The site on this universal stress protein from Polyangiaceae posed a mixed chemical problem. A two-helix minibinder had to cover exposed aromatic and aliphatic side chains, satisfy the polar groups of a loop, and accommodate charges of both signs on the neighbouring helices. All structures and binding effects described here were computed predictions, not experimental findings.

Target sequence: MKTLLLAHDFDETSELALDTALELARKLSAKIVVAHVYSVPLYTFPEGSALIPSAEDAARLAEAAQRSLDQVLERRRASADVELSGVLRSGVPDEEICRLAEEIGADMIVIGTHARGAVARALVGSVAQRVVRAAKVPVLTIRGPQPAG

Starting binder, the initial parent sequence: SEEALKRIEHTYNYFKQMVAAIIEEALESGDYEKAKKEIKRHLKDFLRFVESELEKEAEAAAQ

Backbone model:
């Protein structure tokens, strides 16, 4: 096992998943590819108009996502024993994560999952659940923190 | 439907990410009036999308 794909959504759950991925990569002498997928809507209204980002909006979103990804990598640079790199994609998150895993020959996907709100999971379905269903490699799901409440 | 909820989730995540990006730009530039105008535009688009999804569900239920 030589390459771990870590899906990162710039939240605390993703940071916990990255902690686990780093621990595994050290033990396995594996590298980590940190991936973020930002959403791009494609919707056609009944009258034929479309909800598509303008060139300015697309650039704005890509630049913000890249800055956030760079910050994740920089914060982890002191983890000197693990090769880290970043990949940014646009599209539907679960689909792009699975596609990227195949493209880079990842041996495993590591992804955070929220353990909160059964109603929210029932209504929407998580990106992690969809990745588990569609991935062609092992998927390690890392459960996010429980609130103190 | 599950597909409709996935479309709503995807479009909401875009809206959320876009608002965050606009706010970050405003913090750097100091131009908060531009940010308000742009956020209002995105909110209007999102509401129009939600209304369209609700209309589809109402039509499906009538069949």
């Amino acid at each position: 096992m030589k390459t771990l794909l870590l899906a990162h959504d710039f939240d605390e759950t993703s940071e916990l998943a990255l902690d686990t991925a780093l621990e595994l990569a050290r033990k396995l002498s594996a590298k980590i590819v940190v991936a973020h997928v930002y959403s791009v809507p494609l919707y056609t209204f009944p009258e034929g108009s479309a909800l598509i980002p303008s060139a300015e909006d697309a650039a704005r979103l890509a630049e913000a996502a890249q800055r956030s990804l760079d910050q994740v990598l920089e914060r982890r640079r002191a983890s000197a024993d693990v090769e880290l790199s970043g990949v940014l994609r646009s599209g539907v998150p679960d689909e792009e994560i699975c596609r990227l895993a195949e493209e880079i020959g990842a041996d495993m996907i590591v992804i955070g999952t929220h353990a909160r709100g059964a109603v929210a999971r029932a209504l929407v379905g998580s990106v992690a659940q969809r990745v588990v269903r569609a991935a062609k490699v092992p998927v390690l799901t890392i459960r996010g923190p429980q609130p103190a409440g | 439907s599950e597909e409709a909820l996935k479309r709503i989730e995807h479009t909401y995540n875009y809206f959320k990410q876009m608002v965050a990006a606009i706010i970050e730009e405003a913090l750097e530039s100091g131009d908060y009036e531009k940010a308000k105008k742009e956020i209002k535009r995105h909110l209007k688009d999102f509401l129009r999308f939600v209304e369209s999804e609700l209309e589809k569900e109402a039509e499906a239920a009538a069949q």

The first variant carried threonine in place of Tyr14 and asparagine in place of Glu38. Tyr14, on the binder's first helix, had rested against the target's Ser39, Pro41, Pro53 and Leu61. Glu38, on the second helix, had formed a salt bridge with target Arg60 while lying near Glu56. Evaluation of the pair suggested far poorer predicted binding. The variant could not be placed reliably on the target. Loss of the ring or the bridge may have been responsible, but their effects could not be separated.

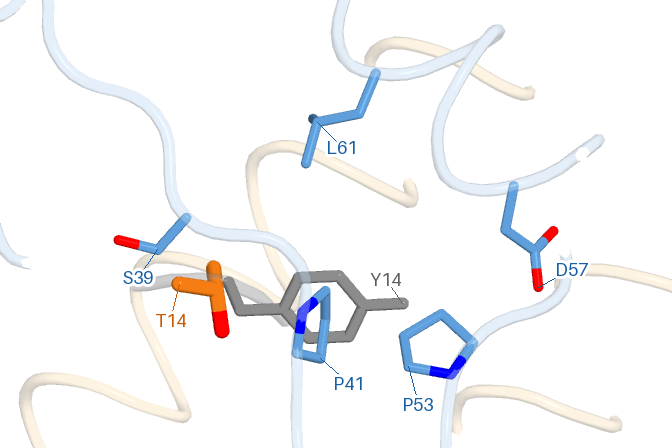
Threonine in place of Tyr14 near target Ser39, Pro41, Pro53 and Leu61, with the old side chain gray, the new one orange and target residues blue. Dashes in these pictures mark polar contacts in a single prediction; the description keeps to bonds found in a majority of the models.

Glutamine went in place of Glu9, a first-helix residue that had paired with target Arg130. With this substitution, predicted affinity was preserved. Gln9 made no lasting contact, so the salt bridge probably contributed little. The parent sequence kept its glutamate.

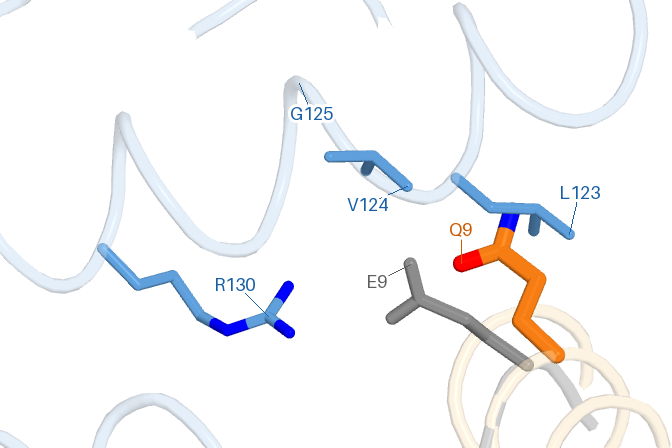
Glutamine in place of Glu9 near target Leu123, Val124 and Arg130.

The next variant had arginine in place of Lys6 and tyrosine in place of Phe49. First-helix Lys6 had paired with target Glu95, close to the like charge of Arg130, and second-helix Phe49 had leaned on target Tyr43. This variant was predicted to bind far less strongly than the parent sequence. No dependable binding mode emerged, leaving it unclear whether the bulkier cation, the added hydroxyl or both were at fault.

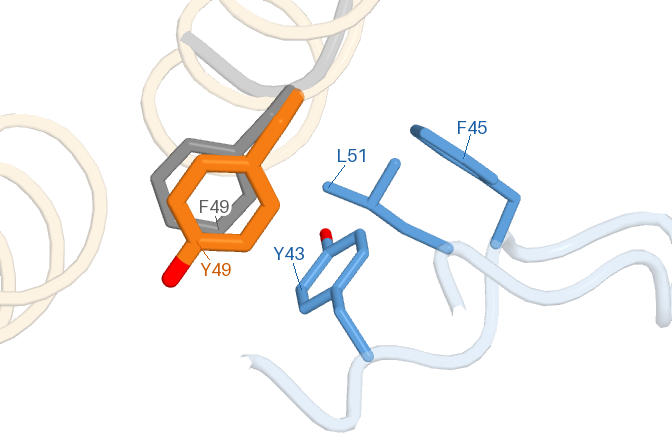
Tyrosine in place of Phe49, overlaid on the parent's pose near target Tyr43, Phe45 and Leu51.

On the second helix, tyrosine in place of His42 was combined with lysine in place of Ser52. His42 had touched target Asp57, while Ser52 had hydrogen-bonded to target Tyr43 and lain against it and Phe45. The affinity prediction showed no real departure from the parent sequence. Tyr42 added a hydrogen bond to Asp57. Lys52 left Tyr43 but kept Phe45, and it gained a salt bridge to target Glu47 and a hydrogen bond to Ser49. Elsewhere, binder Ala21 and Ile22 lost contact with target Arg60, so gains and losses may have cancelled. Neither substitution was retained.

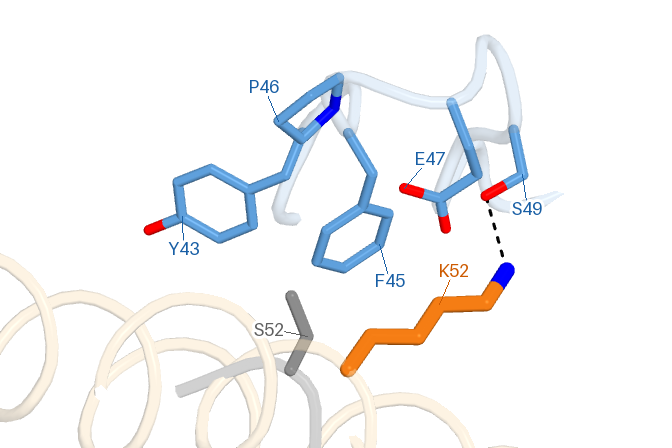
Lysine in place of Ser52 near target Tyr43, Phe45, Glu47 and Ser49.

Tryptophan was put in place of Met18, which had reached from the first helix to target Asp57, Arg60 and Leu61. The calculation suggested much poorer binding. It gave no trustworthy complex, plausibly because a rigid indole could not fit where the flexible methionine had lain against the target helix.

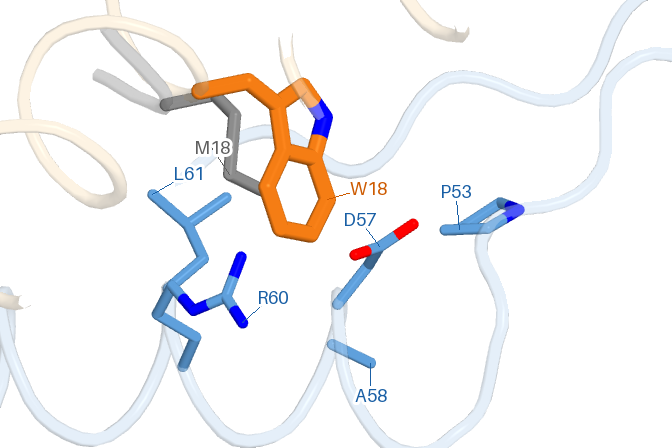
Tryptophan in place of Met18 near target Asp57, Arg60 and Leu61.

Farther along the first helix, glutamine stood in place of Glu24, the salt-bridge partner of target Arg67. Modelled affinity fell sharply, and the binder's position became uncertain. Glutamine is close to glutamate in size, which pointed to the missing charge as the likely cause.

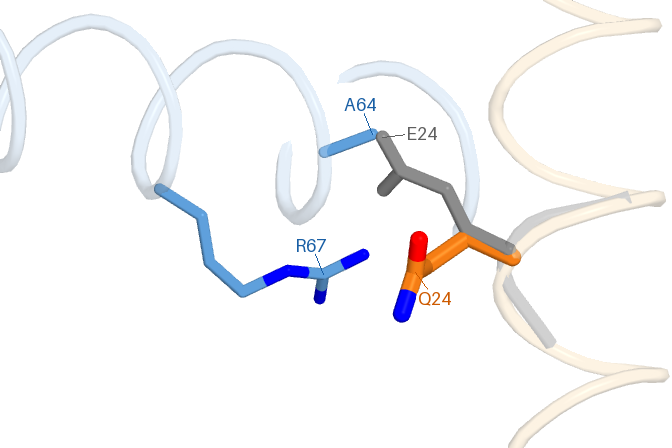
Glutamine in place of Glu24, overlaid on the parent's pose near target Ala64 and Arg67.

Methionine in place of Tyr14 altered only the residue that had lain among target Ser39, Pro41, Pro53 and Leu61. In the model, this variant seemed to bind less strongly than the parent sequence. Its contacts could not be assigned with confidence. A flexible hydrophobic chain was apparently no substitute for a broad ring against the prolines.

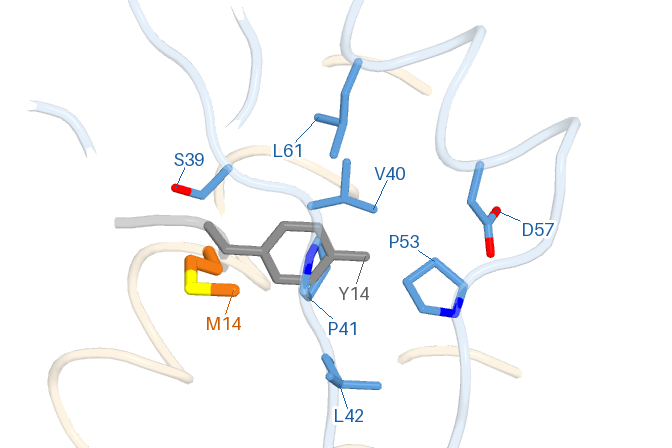
Methionine in place of Tyr14 near target Ser39, Pro41, Pro53 and Leu61.

Asparagine in place of Tyr14 put an amide where the ring had met those same target residues. The predicted affinity marked a decline from the parent sequence, again without a well-defined complex. Polarity alone seemed insufficient too, and all the replacements tried here were consistent with a need for tyrosine's size and flat face.

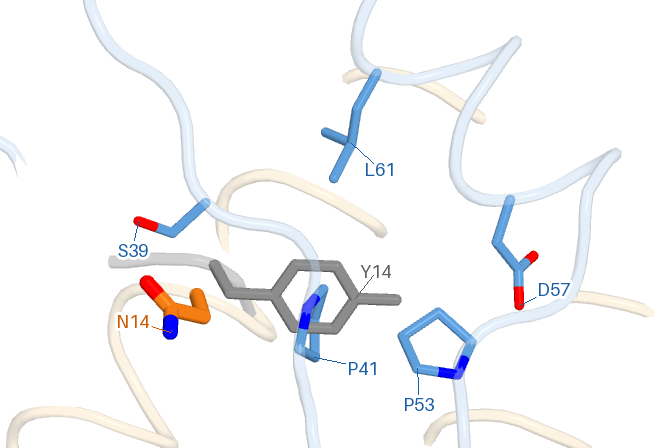
Asparagine in place of Tyr14 near target Ser39, Pro41, Pro53 and Leu61.

Arginine went in place of Asn13, a first-helix residue that had only grazed target Ser39. Evaluation suggested better predicted binding. Arg13 formed a salt bridge with target Asp9, hydrogen-bonded to Ser39 and the backbone of Val37, and lay against Ser39 and Pro93. Its length probably brought a charged hydrogen-bond donor to partners beyond asparagine's reach. This variant became the parent sequence.

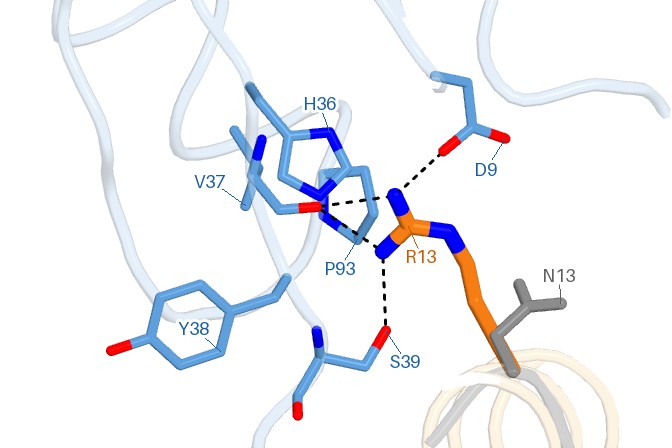
Arginine in place of Asn13 near target Asp9, Val37, Ser39 and Pro93.

Isoleucine was put in place of Ala21, which had touched target Arg60 from the first helix. With this substitution, computed affinity climbed. Ile21 settled against target Leu61 and Ala64. Nearby, binder Gln17 shifted from target Tyr38 to Leu61, and binder Met18 drew away from Arg60 and Leu61. The larger aliphatic group likely covered nonpolar surface that alanine could not, and it was carried forward with Arg13.

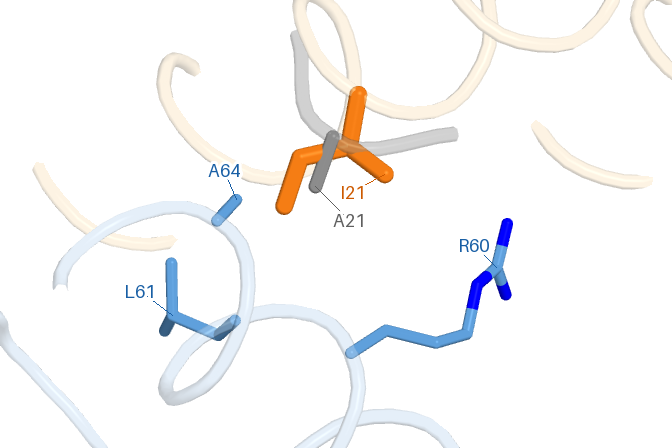
Isoleucine in place of Ala21 near target Arg60, Leu61 and Ala64.

Tryptophan was tried in place of Glu38, which in this parent had bridged to target Arg60 while sitting near the like charge of Asp57. The variant was expected to bind less strongly than the parent sequence. Trp38 lay against Asp57 and hydrogen-bonded to it, but the Arg60 bridge disappeared, as did one between binder Arg41 and Asp57. The new contact evidently did not repay the lost charge pairing, and Glu38 stayed.

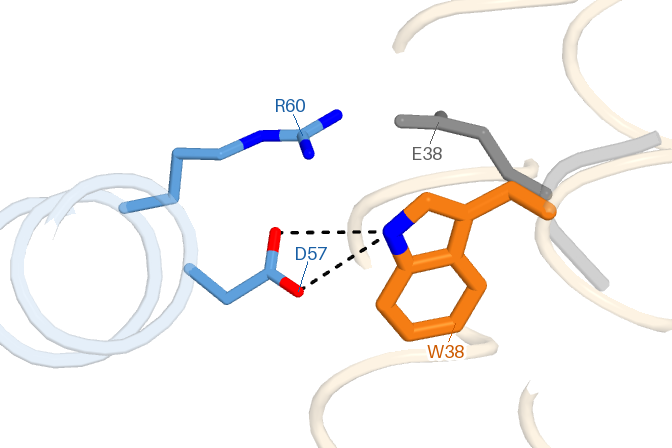
Tryptophan in place of Glu38 near target Asp57 and Arg60.

Glutamine in place of Thr11 came together with valine in place of Phe49. Thr11, on the first helix, had brushed target Pro41 and Leu51, and Phe49 had rested on target Tyr43. The affinity prediction was an improvement over the parent sequence. Gln11 packed against Pro41 and Val49 kept the Tyr43 contact, while binder Gln17 regained target Tyr38 and binder Arg48 lost its bridge to target Glu47. A closer fit along this stretch of the target was a possible reason, though neither substitution could be credited alone. Both entered the parent sequence.

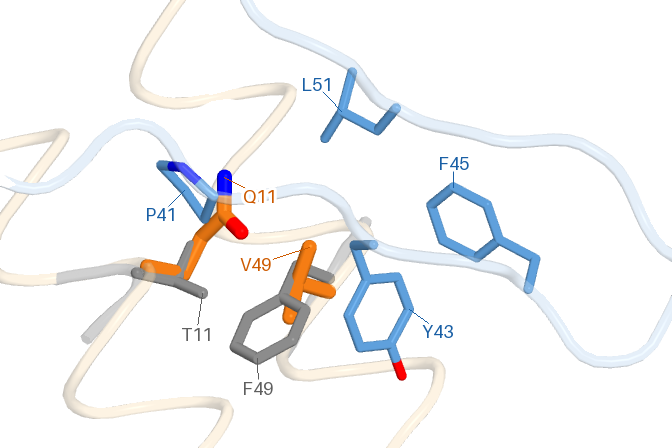
Glutamine in place of Thr11 and valine in place of Phe49 near target Pro41, Tyr43, Phe45 and Leu51.

Leucine went in place of second-helix Arg48, whose remaining contact was with target Phe45. The calculation suggested essentially unchanged binding. Leu48 met the same ring, implying that the hydrocarbon portion of the side chain sufficed. The parent kept arginine.

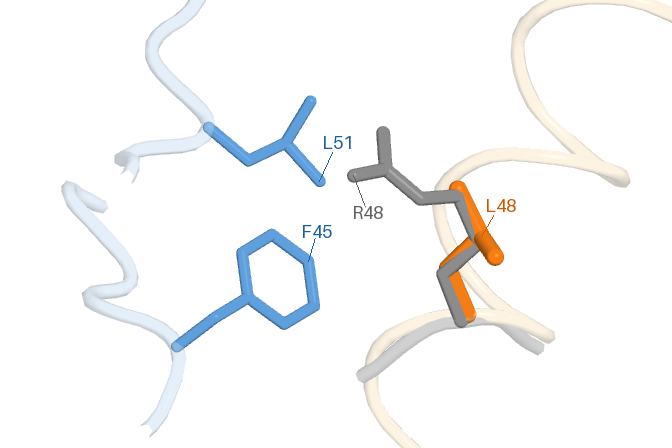
Leucine in place of Arg48 near target Phe45 and Leu51.

Threonine stood in place of Ser52, which had hydrogen-bonded to target Tyr43 and touched both it and Phe45. Modelled affinity held about level. Thr52 touched both rings and target Pro46, but neither it nor binder Lys56 hydrogen-bonded to Tyr43. Added packing may have offset the lost bonds, and serine was retained.

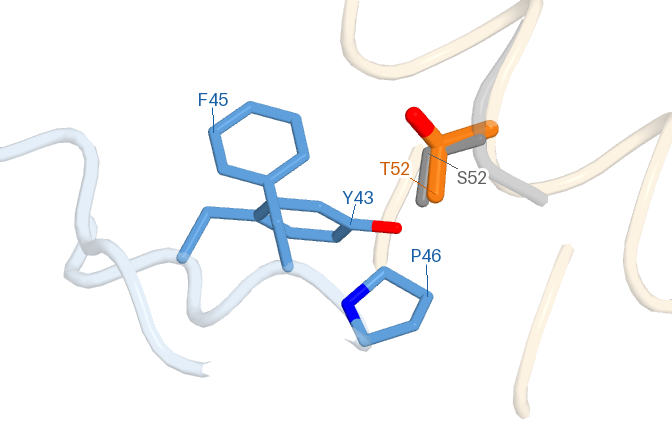
Threonine in place of Ser52 near target Tyr43, Phe45 and Pro46.

Aspartate was put in place of Glu53, a second-helix residue that had both hydrogen-bonded to and lain against target Tyr43. This variant was predicted to bind less strongly than the parent sequence. Asp53 found no stable partner, and the binder adopted a different pose. Since the charge was conserved, the shorter reach was the likely cause. Glu53 stayed.

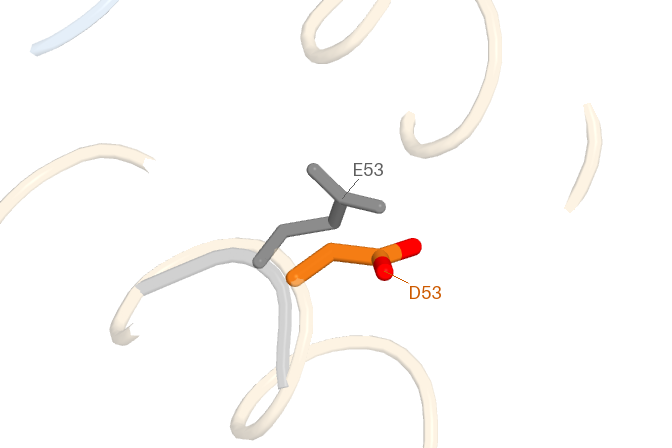
Aspartate in place of Glu53, with the parent binder overlaid on the new pose and no target residue near enough to be drawn.

Arginine was tried in place of Lys56, which had hydrogen-bonded to target Tyr43 and touched Pro46 from late in the second helix. Computed affinity showed no clear departure from the parent sequence. Arg56 bonded instead to the backbone of target Thr44, and binder Arg7 came against Tyr43. This looked like an even exchange, and it was not carried forward.

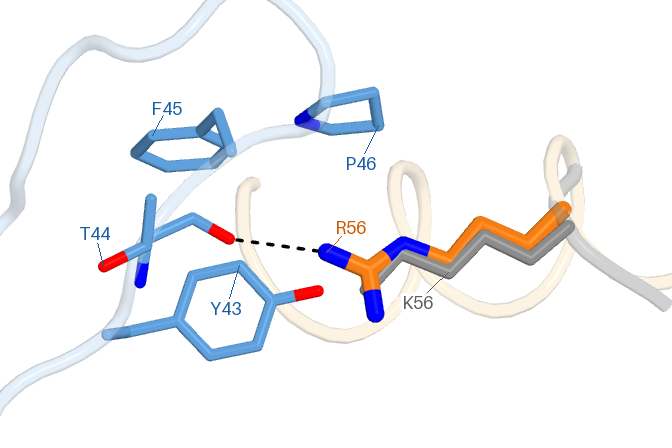
Arginine in place of Lys56 near target Tyr43, Thr44 and Pro46.

Lysine in place of Arg48 changed the cation that had lain against target Phe45. Evaluation suggested about the same predicted binding, and the parent sequence stood. Lys48 kept the contact, as leucine had, supporting the inference that this position tolerated different side chains able to reach the ring.

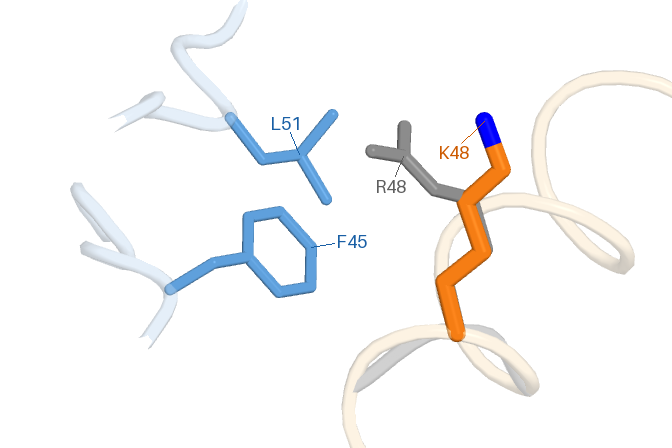
Lysine in place of Arg48 near target Phe45 and Leu51.

The best design overall carried Gln11, Arg13, Ile21 and Val49. It was predicted to bind far better than the starting binder, with a confidently modelled interface.

Final binder sequence: SEEALKRIEHQYRYFKQMVAIIIEEALESGDYEKAKKEIKRHLKDFLRVVESELEKEAEAAAQ

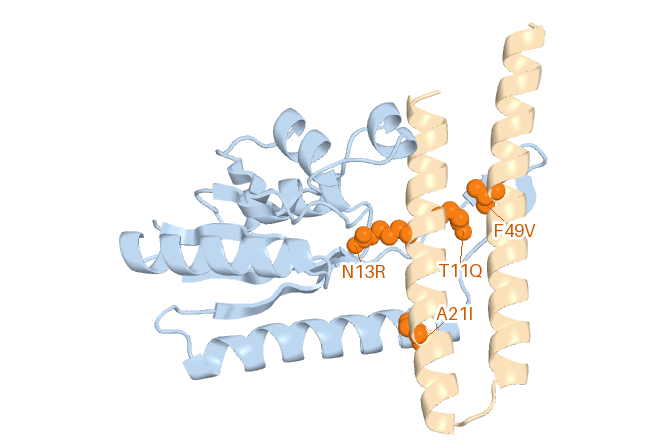
The whole final complex, with the target pale blue, the binder pale orange and side chains that differ from the start as orange spheres.

On the binder's first helix, the predictions favored an aromatic ring at position 14 against the target's prolines and Leu61, a long cation at 13 reaching target Asp9, and a branched hydrophobe at 21 over target Leu61 and Ala64. Binder His10 and Gln17 also hydrogen-bonded to target Ser39, although neither was varied. On the second helix, they favored glutamate at 38 opposite target Arg60 and the full reach of glutamate at 53 toward target Tyr43. Gln11 and Val49 were supported only as a pair. An acid at 24 was preferred in the starting binder, though its bridge to target Arg67 was not among the final contacts.

Binder positions 9, 48, 52 and 56 tolerated the substitutions tried without predicted gain, as did 42 within a pair. The predictions argued against removing the ring at 14, placing tryptophan at 18 or 38, neutralizing 24, shortening 53, or combining arginine at 6 with tyrosine at 49.